# Substitutions in an antibody Fv against a Fulvivirga HPF/RaiA protein

The binder covers a face of β-strands, an adjoining loop and part of a helix on an HPF/RaiA family ribosome-associated protein from Fulvivirga sp. All structures and outcomes here come from computation, not from measurement.

Target sequence: MKTIIEFVETARNEELETRVNEEVAKISERYDWITAAFVYFRKDNAAVGNCLCELEIRLPGNPIFIKESADNFNLAITKTIEAVKRQLEKRKEKLYHH

Starting Fv: VH: QVQLQESGAELVRPGASVKLSCKASGYTFTDGYMNWVKQRPGQGLEWIGNIDTEDGTTNYNQKFKDKATLTVDKSSNTAYIQLSSPTSEDSAVYYCTRRDANIQYWGQGTTLTVSA VL: DIQLTQSPALMSASPGEKVTMTCSASSSFPAVYWYQQKPRSSPKPWIYLTDELASGVPARFSGSGSGTSYSLTISSMEAEDAATYYCQQEYRSRLTFGGGTKLELK

Backbone model:
Amino acid sequence: MKTIIEFVETARNEELETRVNEEVAKISERYDWITAAFVYFRKDNAAVGNCLCELEIRLPGNPIFIKESADNFNLAITKTIEAVKRQLEKRKEKLYHH
Amino acid sequence: QVQLQESGAELVRPGASVKLSCKASGYTFTDGYMNWVKQRPGQGLEWIGNIDTEDGTTNYNQKFKDKATLTVDKSSNTAYIQLSSPTSEDSAVYYCTRRDANIQYWGQGTTLTVSA
Amino acid sequence: DIQLTQSPALMSASPGEKVTMTCSASSSFPAVYWYQQKPRSSPKPWIYLTDELASGVPARFSGSGSGTSYSLTISSMEAEDAATYYCQQEYRSRLTFGGGTKLELK
């Protein structure tokens, strides 16, 4: 399973990379049918909540796409990981019942 | 194994609507998007759009949104592209294609010729 | 929407030469896919996720890049490598293809 991280028009941050790689690795251990993860970090022009974390998970069927915003990237990661876990559980139930 | 079998070559007159098909086998048809791609002779690949084969949700390249209509028939595991008011610009090979995880599968292509 | 520009549009190489072609994206993107297409054939998956060779692809092929710049390299040209190569990306289920690089045997 390959994880690729992009900082889109914003500064690269090794601590964020390390954290999101660790979070995705845990997800990959639990959901072993995941084949790739794409992580995007962006800032928008909003005065508050302008740190965006997008996560695309490649797996059998349609990819899962999550985008969350927060006042900082670490909180955005937290929200994104929580949301993607909910979607992965939903997909897991669908895969077992096909 | 995944197979995408497209309909045979078509020759149509300008203005006569045409519908091309793509029959899928070797996987669960309702799992994912079916994409359509256009390639004119000697030209590159253009994404037309796709359709979620479970619920019928479509995404179109804006260039093709008034030209192409994508549908599916889940009972026959078949995706369709209908081209409205064909002109010579629509003469091309049309491919259906889908990604499963990281692997892209392609049909063999259907040649459409719109005679002047 | 992302635009992919391939360079050069046309190139030639003699057997044994190193070949490099590029794919540039209008905005940053995590990965590209490469296809080989020969006349009267559908595109064949060649490289996926930027640097993973598809099944049956010779080891002389490689892919690299990140962000807005990607490349396909053939370490030593073979006659069978003459073809057109396309890069492709997918974002939110939408596909974009580059214009292609036609590689001819010199």
């Amino acid at each position: 399973m390959k994880t690729i991280i992009e900082f889109v028009e914003t500064a690269r941050n090794e601590e964020l990379e390390t954290r999101v790689n660790e979070e995705v690795a845990k997800i990959s251990e639990r959901y072993d049918w995941i084949t790739a993860a794409f992580v995007y970090f962006r800032k928008d022009n909003a005065a508050v909540g302008n740190c965006l974390c997008e996560l695309e998970i490649r797996l059998p069927g349609n990819p899962i796409f999550i985008k969350e915003s927060a006042d900082n990237f670490n909180l955005a990661i937290t929200k994104t990981i929580e949301a993607v876990k909910r979607q992965l559980e939903k997909r897991k139930e669908k895969l077992y019942h096909h | 194994q995944v197979q995408l079998q497209e309909s045979g070559a078509e020759l149509v007159r300008p203005g006569a609507s045409v519908k091309l098909s793509c029959k899928a086998s070797g996987y669960t048809f309702t799992d994912g998007y079916m994409n359509w791609v256009k390639q004119r002779p000697g030209q590159g690949l253009e994404w037309i759009g796709n359709i979620d084969t479970e619920d019928g949700t479509t995404n179109y390249n804006q260039k093709f949104k008034d030209k192409a209509t994508l549908t599916v028939d889940k009972s026959s595991n078949t995706a369709y592209i209908q081209l409205s008011s064909p002109t010579s610009e629509d003469s091309a090979v049309y491919y259906c294609t889908r990604r499963d995880a990281n692997i892209q599968y392609w049909g063999q292509g259907t040649t459409l010729t719109v005679s002047a | 929407d992302i635009q992919l520009t391939q360079s050069p549009a046309l190139m030639s190489a003699s057997p044994g030469e190193k070949v490099t072609m590029t794919c540039s994206a209008s905005s940053s993107f995590p990965a590209v896919y490469w296809y080989q297409q020969k006349p009267r054939s559908s595109p064949k998956p060649w490289i996926y996720l930027t640097d993973e060779l598809a099944s049956g692809v010779p080891a002389r092929f490689s892919g690299s890049g990140s962000g807005t710049s990607y490349s396909l390299t053939i370490s030593s040209m073979e006659a069978e490598d003459a073809a057109t190569y396309y890069c492709q990306q997918e974002y939110r289920s939408r596909l974009t293809f580059g214009g292609g690089t036609k590689l001819e045997l010199k």

Numbering is sequential along each chain. Binder residues are marked VH or VL, and unmarked residues belong to the target. Initially, VL lies over Lys2, Ile4, Phe38 and Tyr40, VH reaches Asn62 and Lys94, and both chains meet Arg58.

## VH Y33I/D52N

VH Tyr33 rests against Asn62 and makes a backbone hydrogen bond to it, while VH Asp52 also hydrogen-bonds to Asn62. With both substitutions introduced, predicted affinity rises, and the pair is carried forward. VH Ile33 preserves both contacts and VH Asn52 only grazes Asn62, so these contacts do not explain the gain.

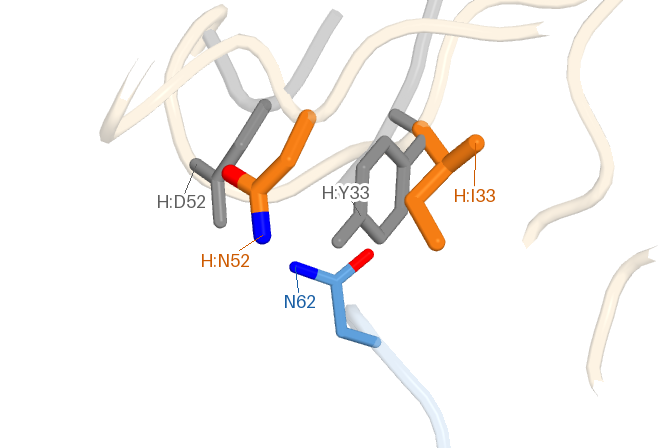
VH Y33I/D52N beside Asn62, with old side chains gray, new ones orange and target residues blue. Here and below, any dashes link polar atoms that lie close in one sampled model; the text counts only contacts that most of the models share.

## VH A101P

Proline replaces VH Ala101, which sits against Thr35. This form is predicted to grip less tightly than the best design so far and is dropped. The ring adds contact with Leu59, but VL Glu52 loses its packing against Lys2, perhaps because the Fv shifts.

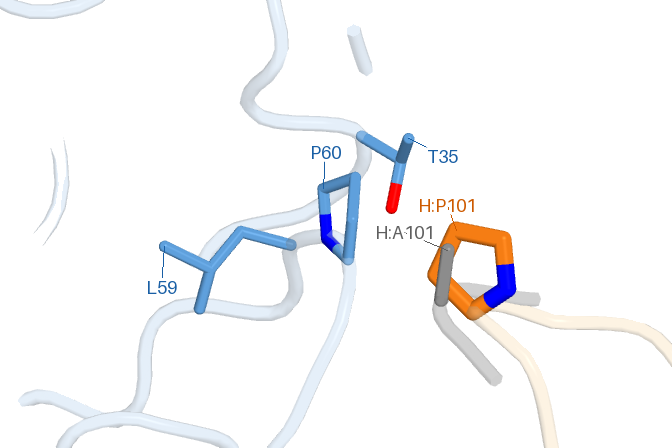
VH A101P with Thr35, Leu59 and Pro60.

## VH A101R and VL E90L/R92N

VH Ala101 touches Thr35, VL Glu90 forms a salt bridge with Arg58 near Glu56, and VL Arg92 pairs with Glu54. The variant's computed affinity decreases sharply, and it is discarded. No reliable binding pose emerges. Removing two salt bridges while adding a bulky cation may be responsible.

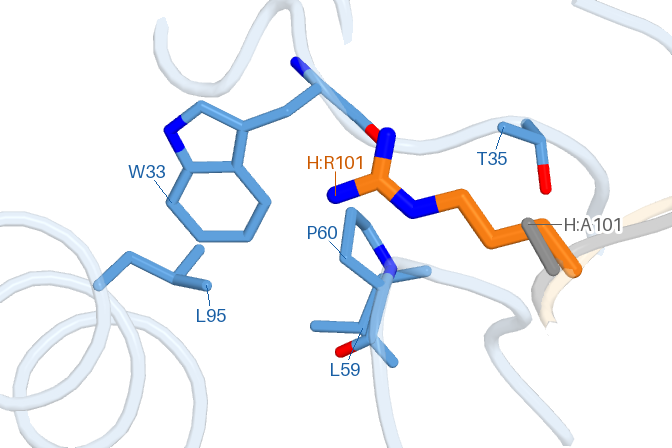
VH A101R laid onto the earlier design's pose, near Trp33, Thr35, Leu59 and Leu95.

## VH R99Q

VH Arg99 lies against Arg58, bringing two positive charges together. The predicted effect of glutamine here is favorable, and this becomes the best design so far. VH Gln99 only brushes Arg58, Gly61 and Pro63, while VH Asn102 and the backbone of VH Ala101 gain hydrogen bonds to Arg58. Relieving the repulsion probably lets the loop settle around that arginine.

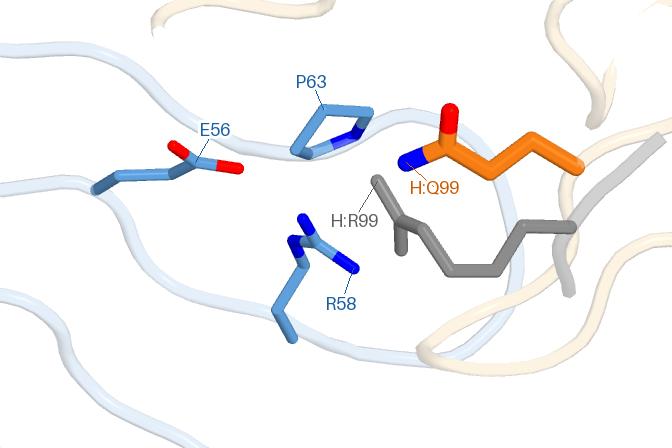
VH R99Q with Glu56, Arg58 and Pro63.

## VH A101P alongside VH Gln99

VH Ala101 now makes a backbone hydrogen bond to Arg58. With proline introduced, modelled affinity falls, so alanine stays. VH Pro101 touches Thr35 and Leu59 but lacks that bond, and hydrogen bonds from VH Asp31 to Asn62 and VH Asp100 to Gly61 disappear. The added packing apparently fails to repay these losses.

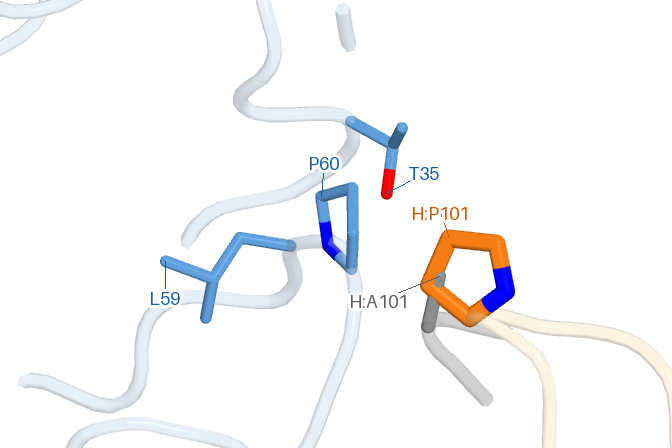
VH A101P near Thr35, Leu59 and Pro60.

## VL F29K/Y91L/R92Y

VL Phe29 grazes Glu6. VL Tyr91 lies against Tyr40 and hydrogen-bonds to Arg42 and Glu54, while VL Arg92 pairs with Glu54 and touches Phe65. The triply substituted form is expected to grip far less tightly and is set aside. It cannot be placed with confidence, possibly because both partners of Glu54 are gone.

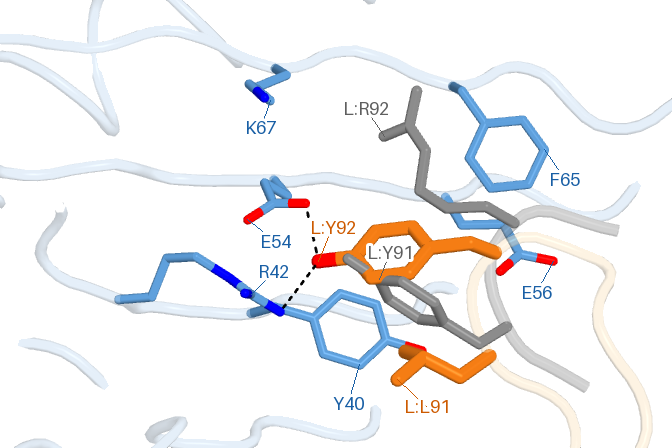
VL Y91L/R92Y with Tyr40, Arg42, Glu54 and Phe65.

## VH G32R/N52S and VL Y91F

VH Gly32 makes a backbone hydrogen bond to Asn62, which VH Asn52 skims, and VL Tyr91 engages Tyr40, Arg42 and Glu54. The variant's predicted affinity decreases greatly, and it is not kept. Its pose is uncertain. Phenylalanine lacks the hydrogen-bonding hydroxyl, and arginine may crowd the glycine site, but these effects cannot be separated.

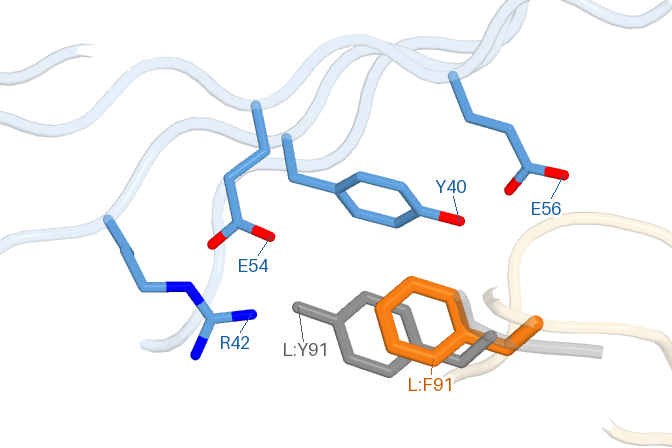
VL Y91F with Tyr40, Arg42, Glu54 and Glu56.

## VL D51N/R92T

VL Asp51 forms a salt bridge with Lys2, and VL Arg92 forms one with Glu54 while touching Phe65. The computed effect of replacing both is strongly unfavorable, so neither change is kept. No dependable pose results, plausibly because neutral side chains cannot sustain either charge pair.

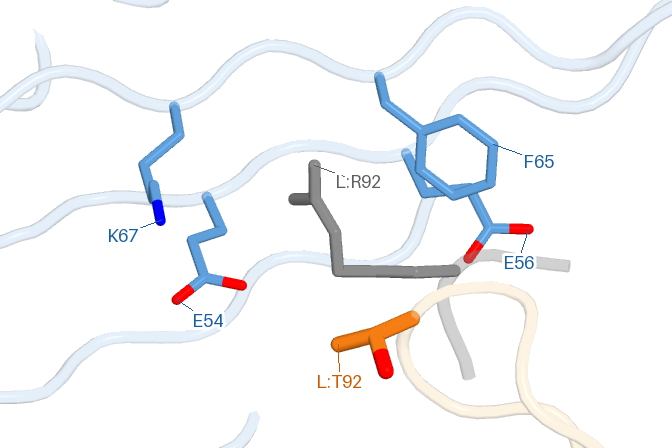
VL R92T with Glu54, Glu56, Phe65 and Lys67.

## VH G32A and VL E90D

VH Gly32 bonds through its backbone to Asn62, and VL Glu90 pairs with Arg58 close to the like-charged Glu56. With both substitutions introduced, predicted affinity falls, and the variant is dropped. VL Asp90 keeps the salt bridge and avoids Glu56, but VH Ala32 has no steady contact and VH Ala101 loses its bond to Arg58. The lost hydrogen bonds may outweigh the reduced repulsion.

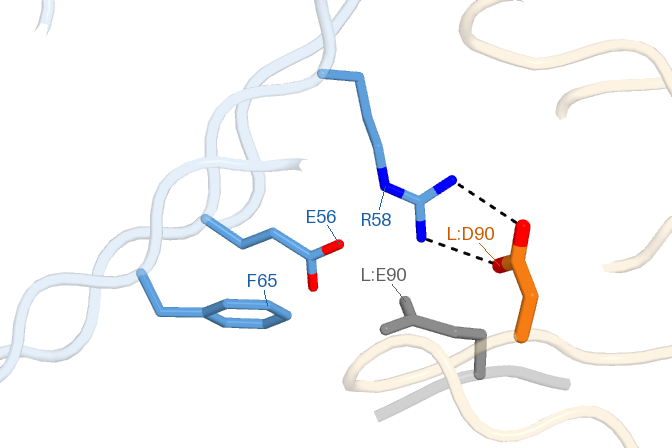
VL E90D with Glu56, Arg58 and Phe65.

## VH A101P and VL P30A

VH Ala101 hydrogen-bonds to Arg58, and VL Pro30 covers Ile4, Phe38 and Tyr40. This form is predicted to grip more tightly and becomes the best design so far. VL Ala30 retains the packing and adds a backbone hydrogen bond to Tyr40. VH Pro101 contacts Thr35, Arg58 and Leu59, this time preserving the bond to Arg58, although those to Gly61 and Asn62 are again lost. Because VH A101P alone is unfavorable, VL P30A probably supplies the gain or helps the proline fit, perhaps by freeing a backbone amide.

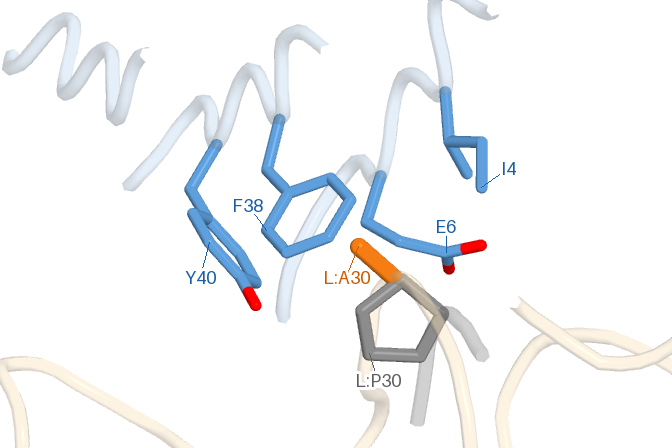
VL P30A with Ile4, Glu6, Phe38 and Tyr40.

## VL D51W

Tryptophan replaces VL Asp51, a salt-bridge partner of Lys2. The variant's modelled affinity decreases, so aspartate stays. VL Trp51 scarcely reaches Lys2, and hydrogen bonds from VL Leu49 to Lys2 and VH Asn102 to Arg58 vanish. Charge appears to serve this site better than bulk.

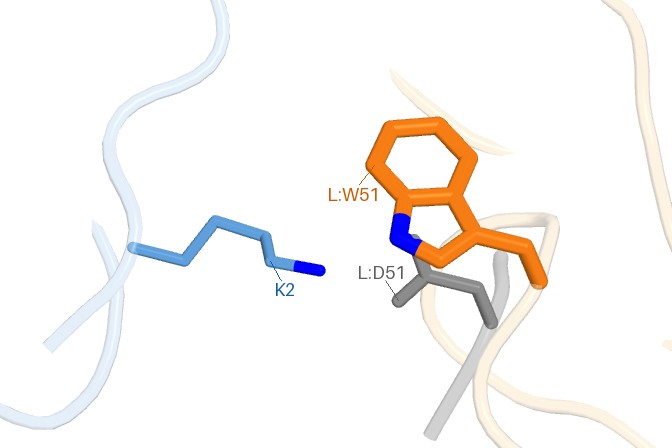
VL D51W beside Lys2.

## VH N52Y and VL A30M

VH Asn52 lightly touches Asn62, while VL Ala30 sits on Ile4, Phe38 and Tyr40. The predicted effect of enlarging both is strongly unfavorable, and the pair is discarded. VH Tyr52 presses against Asn62 and VL Met30 extends to Ile5, Glu6 and Val39. However, the backbone hydrogen bond to Tyr40 is lost, as is that from VH Ile33 to Asn62, suggesting that bulk displaces the loops.

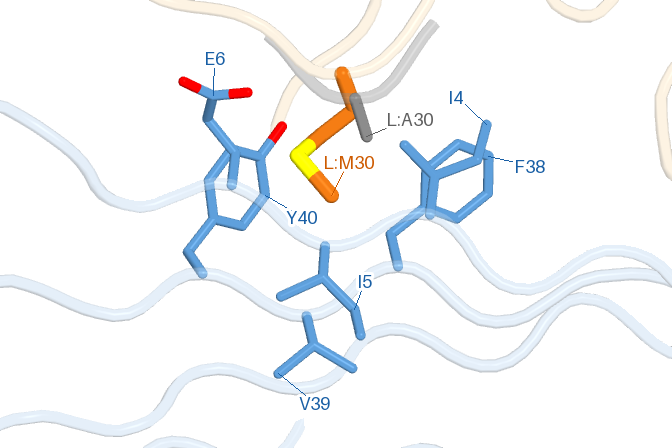
VL A30M with Ile4, Ile5, Glu6, Phe38, Val39 and Tyr40.

## VH T53L and VL F29V/S93A

VH Thr53 and VL Ser93 have no steady target contact, and VL Phe29 skims Glu6 and Tyr40. With all three substitutions introduced, computed affinity rises, and they are carried forward. VL Ala93 now meets Phe65 in place of VL Arg92, VL Val29 grazes Glu6, and VH Leu53 makes no steady contact. VH Asp31 and VH Gly32 gain hydrogen bonds to Asn62. Better seating of the loops may explain the gain, though no single substitution can be credited.

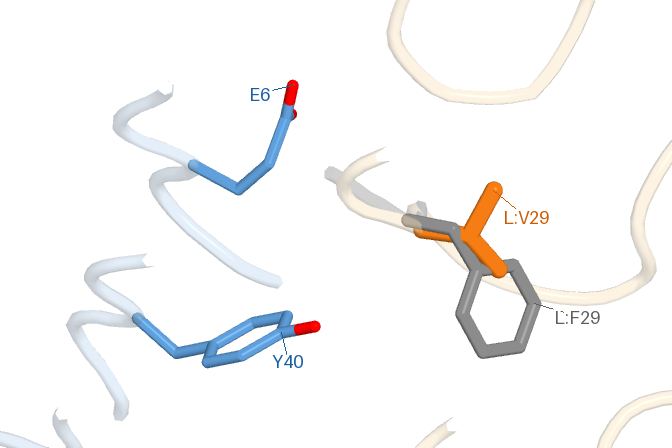
VL F29V with Glu6 and Tyr40.

## VH P101S and VL Y91K

VH Pro101 rests on Thr35 and Leu59, and VL Tyr91 on Tyr40, Arg42 and Glu54. This form is predicted to grip much less tightly and is dropped. VH Ser101 makes a backbone hydrogen bond with Leu59, but VL Lys91 finds no steady partner and VL Arg92 approaches Arg42. Lost packing and repulsion between positive charges may both contribute.

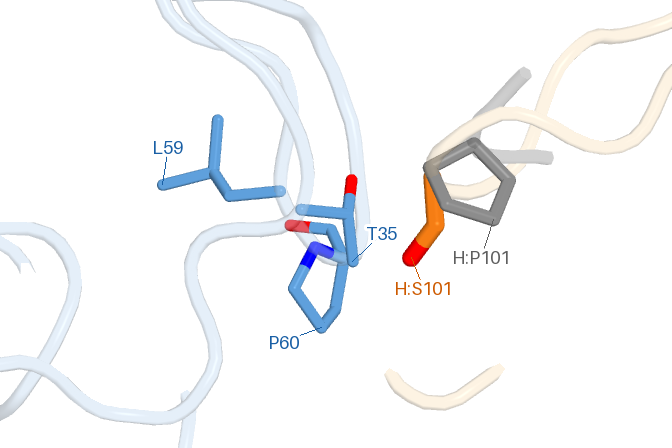
VH P101S with Thr35, Leu59 and Pro60.

## VL Y33F/Y91D

VL Tyr33 hydrogen-bonds to Arg58, and VL Tyr91 to Arg42 and Glu54. The variant's expected affinity decreases steeply, so both tyrosines stay. VL Phe33 loses contact, and VH Gln99 also gives up a hydrogen bond to Arg58. VL Asp91 forms a salt bridge with Arg42, which apparently cannot offset the missing ring and hydroxyls.

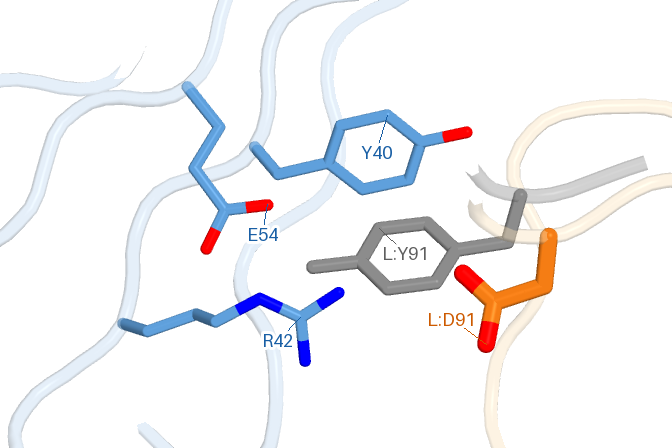
VL Y91D with Tyr40, Arg42 and Glu54.

## VH D100E

VH Asp100 makes only glancing contact with Pro60. The predicted effect of glutamate is roughly neutral, and aspartate is retained. VH Glu100 has no steady contact, suggesting that the length of this acidic side chain matters little.

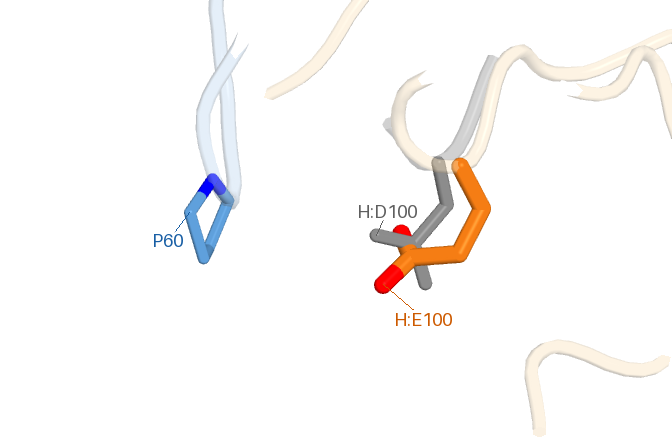
VH D100E beside Pro60.

## VL A30M/Y91D

VL Ala30 covers Ile4, Phe38 and Tyr40, while VL Tyr91 spans Tyr40, Arg42 and Glu54. With both replaced, predicted affinity falls sharply, and the variant is set aside. VL Met30 adds contact with Glu6, but VL Asp91 holds no steady contact, and Arg58 loses hydrogen bonds from VH Asn102 and VL Tyr33. The disturbance seems to spread across both chains.

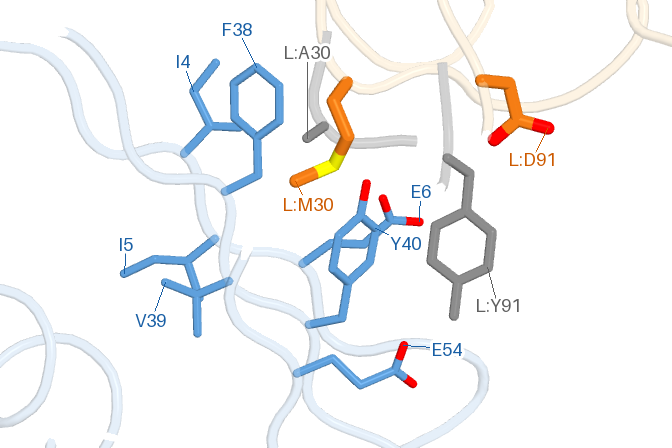
VL A30M/Y91D with Ile4, Glu6, Phe38, Tyr40 and Glu54.

## The resulting design and the target's preferences

The overall best design carries VH Y33I/D52N/T53L/R99Q/A101P and VL F29V/P30A/S93A. It is predicted to bind far better than the starting Fv, with a confidently modelled interface.

Final Fv: VH: QVQLQESGAELVRPGASVKLSCKASGYTFTDGIMNWVKQRPGQGLEWIGNINLEDGTTNYNQKFKDKATLTVDKSSNTAYIQLSSPTSEDSAVYYCTRQDPNIQYWGQGTTLTVSA VL: DIQLTQSPALMSASPGEKVTMTCSASSSVAAVYWYQQKPRSSPKPWIYLTDELASGVPARFSGSGSGTSYSLTISSMEAEDAATYYCQQEYRARLTFGGGTKLELK

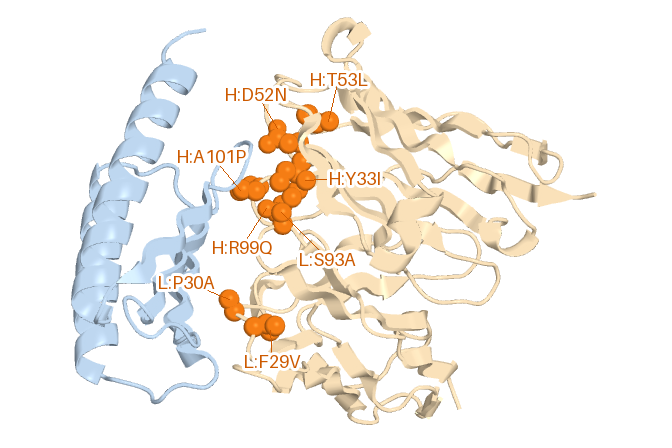
The final complex, with the target pale blue, the binder pale orange and side chains that differ from the start as orange spheres.

The predictions favor surrounding Arg58 with neutral polar or acidic partners: VH Gln99, VH Asn102, VL Tyr33 and VL Glu90. They also favor an acid at VL 51 for Lys2 and a small residue at VL 30 over Ile4, Phe38 and Tyr40. Proline at VH 101 covers Thr35 and Leu59, but is part of a gain only together with VL Ala30. Tyrosine at VL 91 and arginine at VL 92 appear to suit the patch around Glu54, since every variant replacing either fares far worse, although always with other substitutions present. VH Asp31 and VH Gly32 hold Asn62 through hydrogen bonds.

The predictions argue against a positive charge at VH 99 and against giving up salt bridges. Less certainly, they disfavor a bulky side chain at VL 30 or anything larger than glycine at VH 32.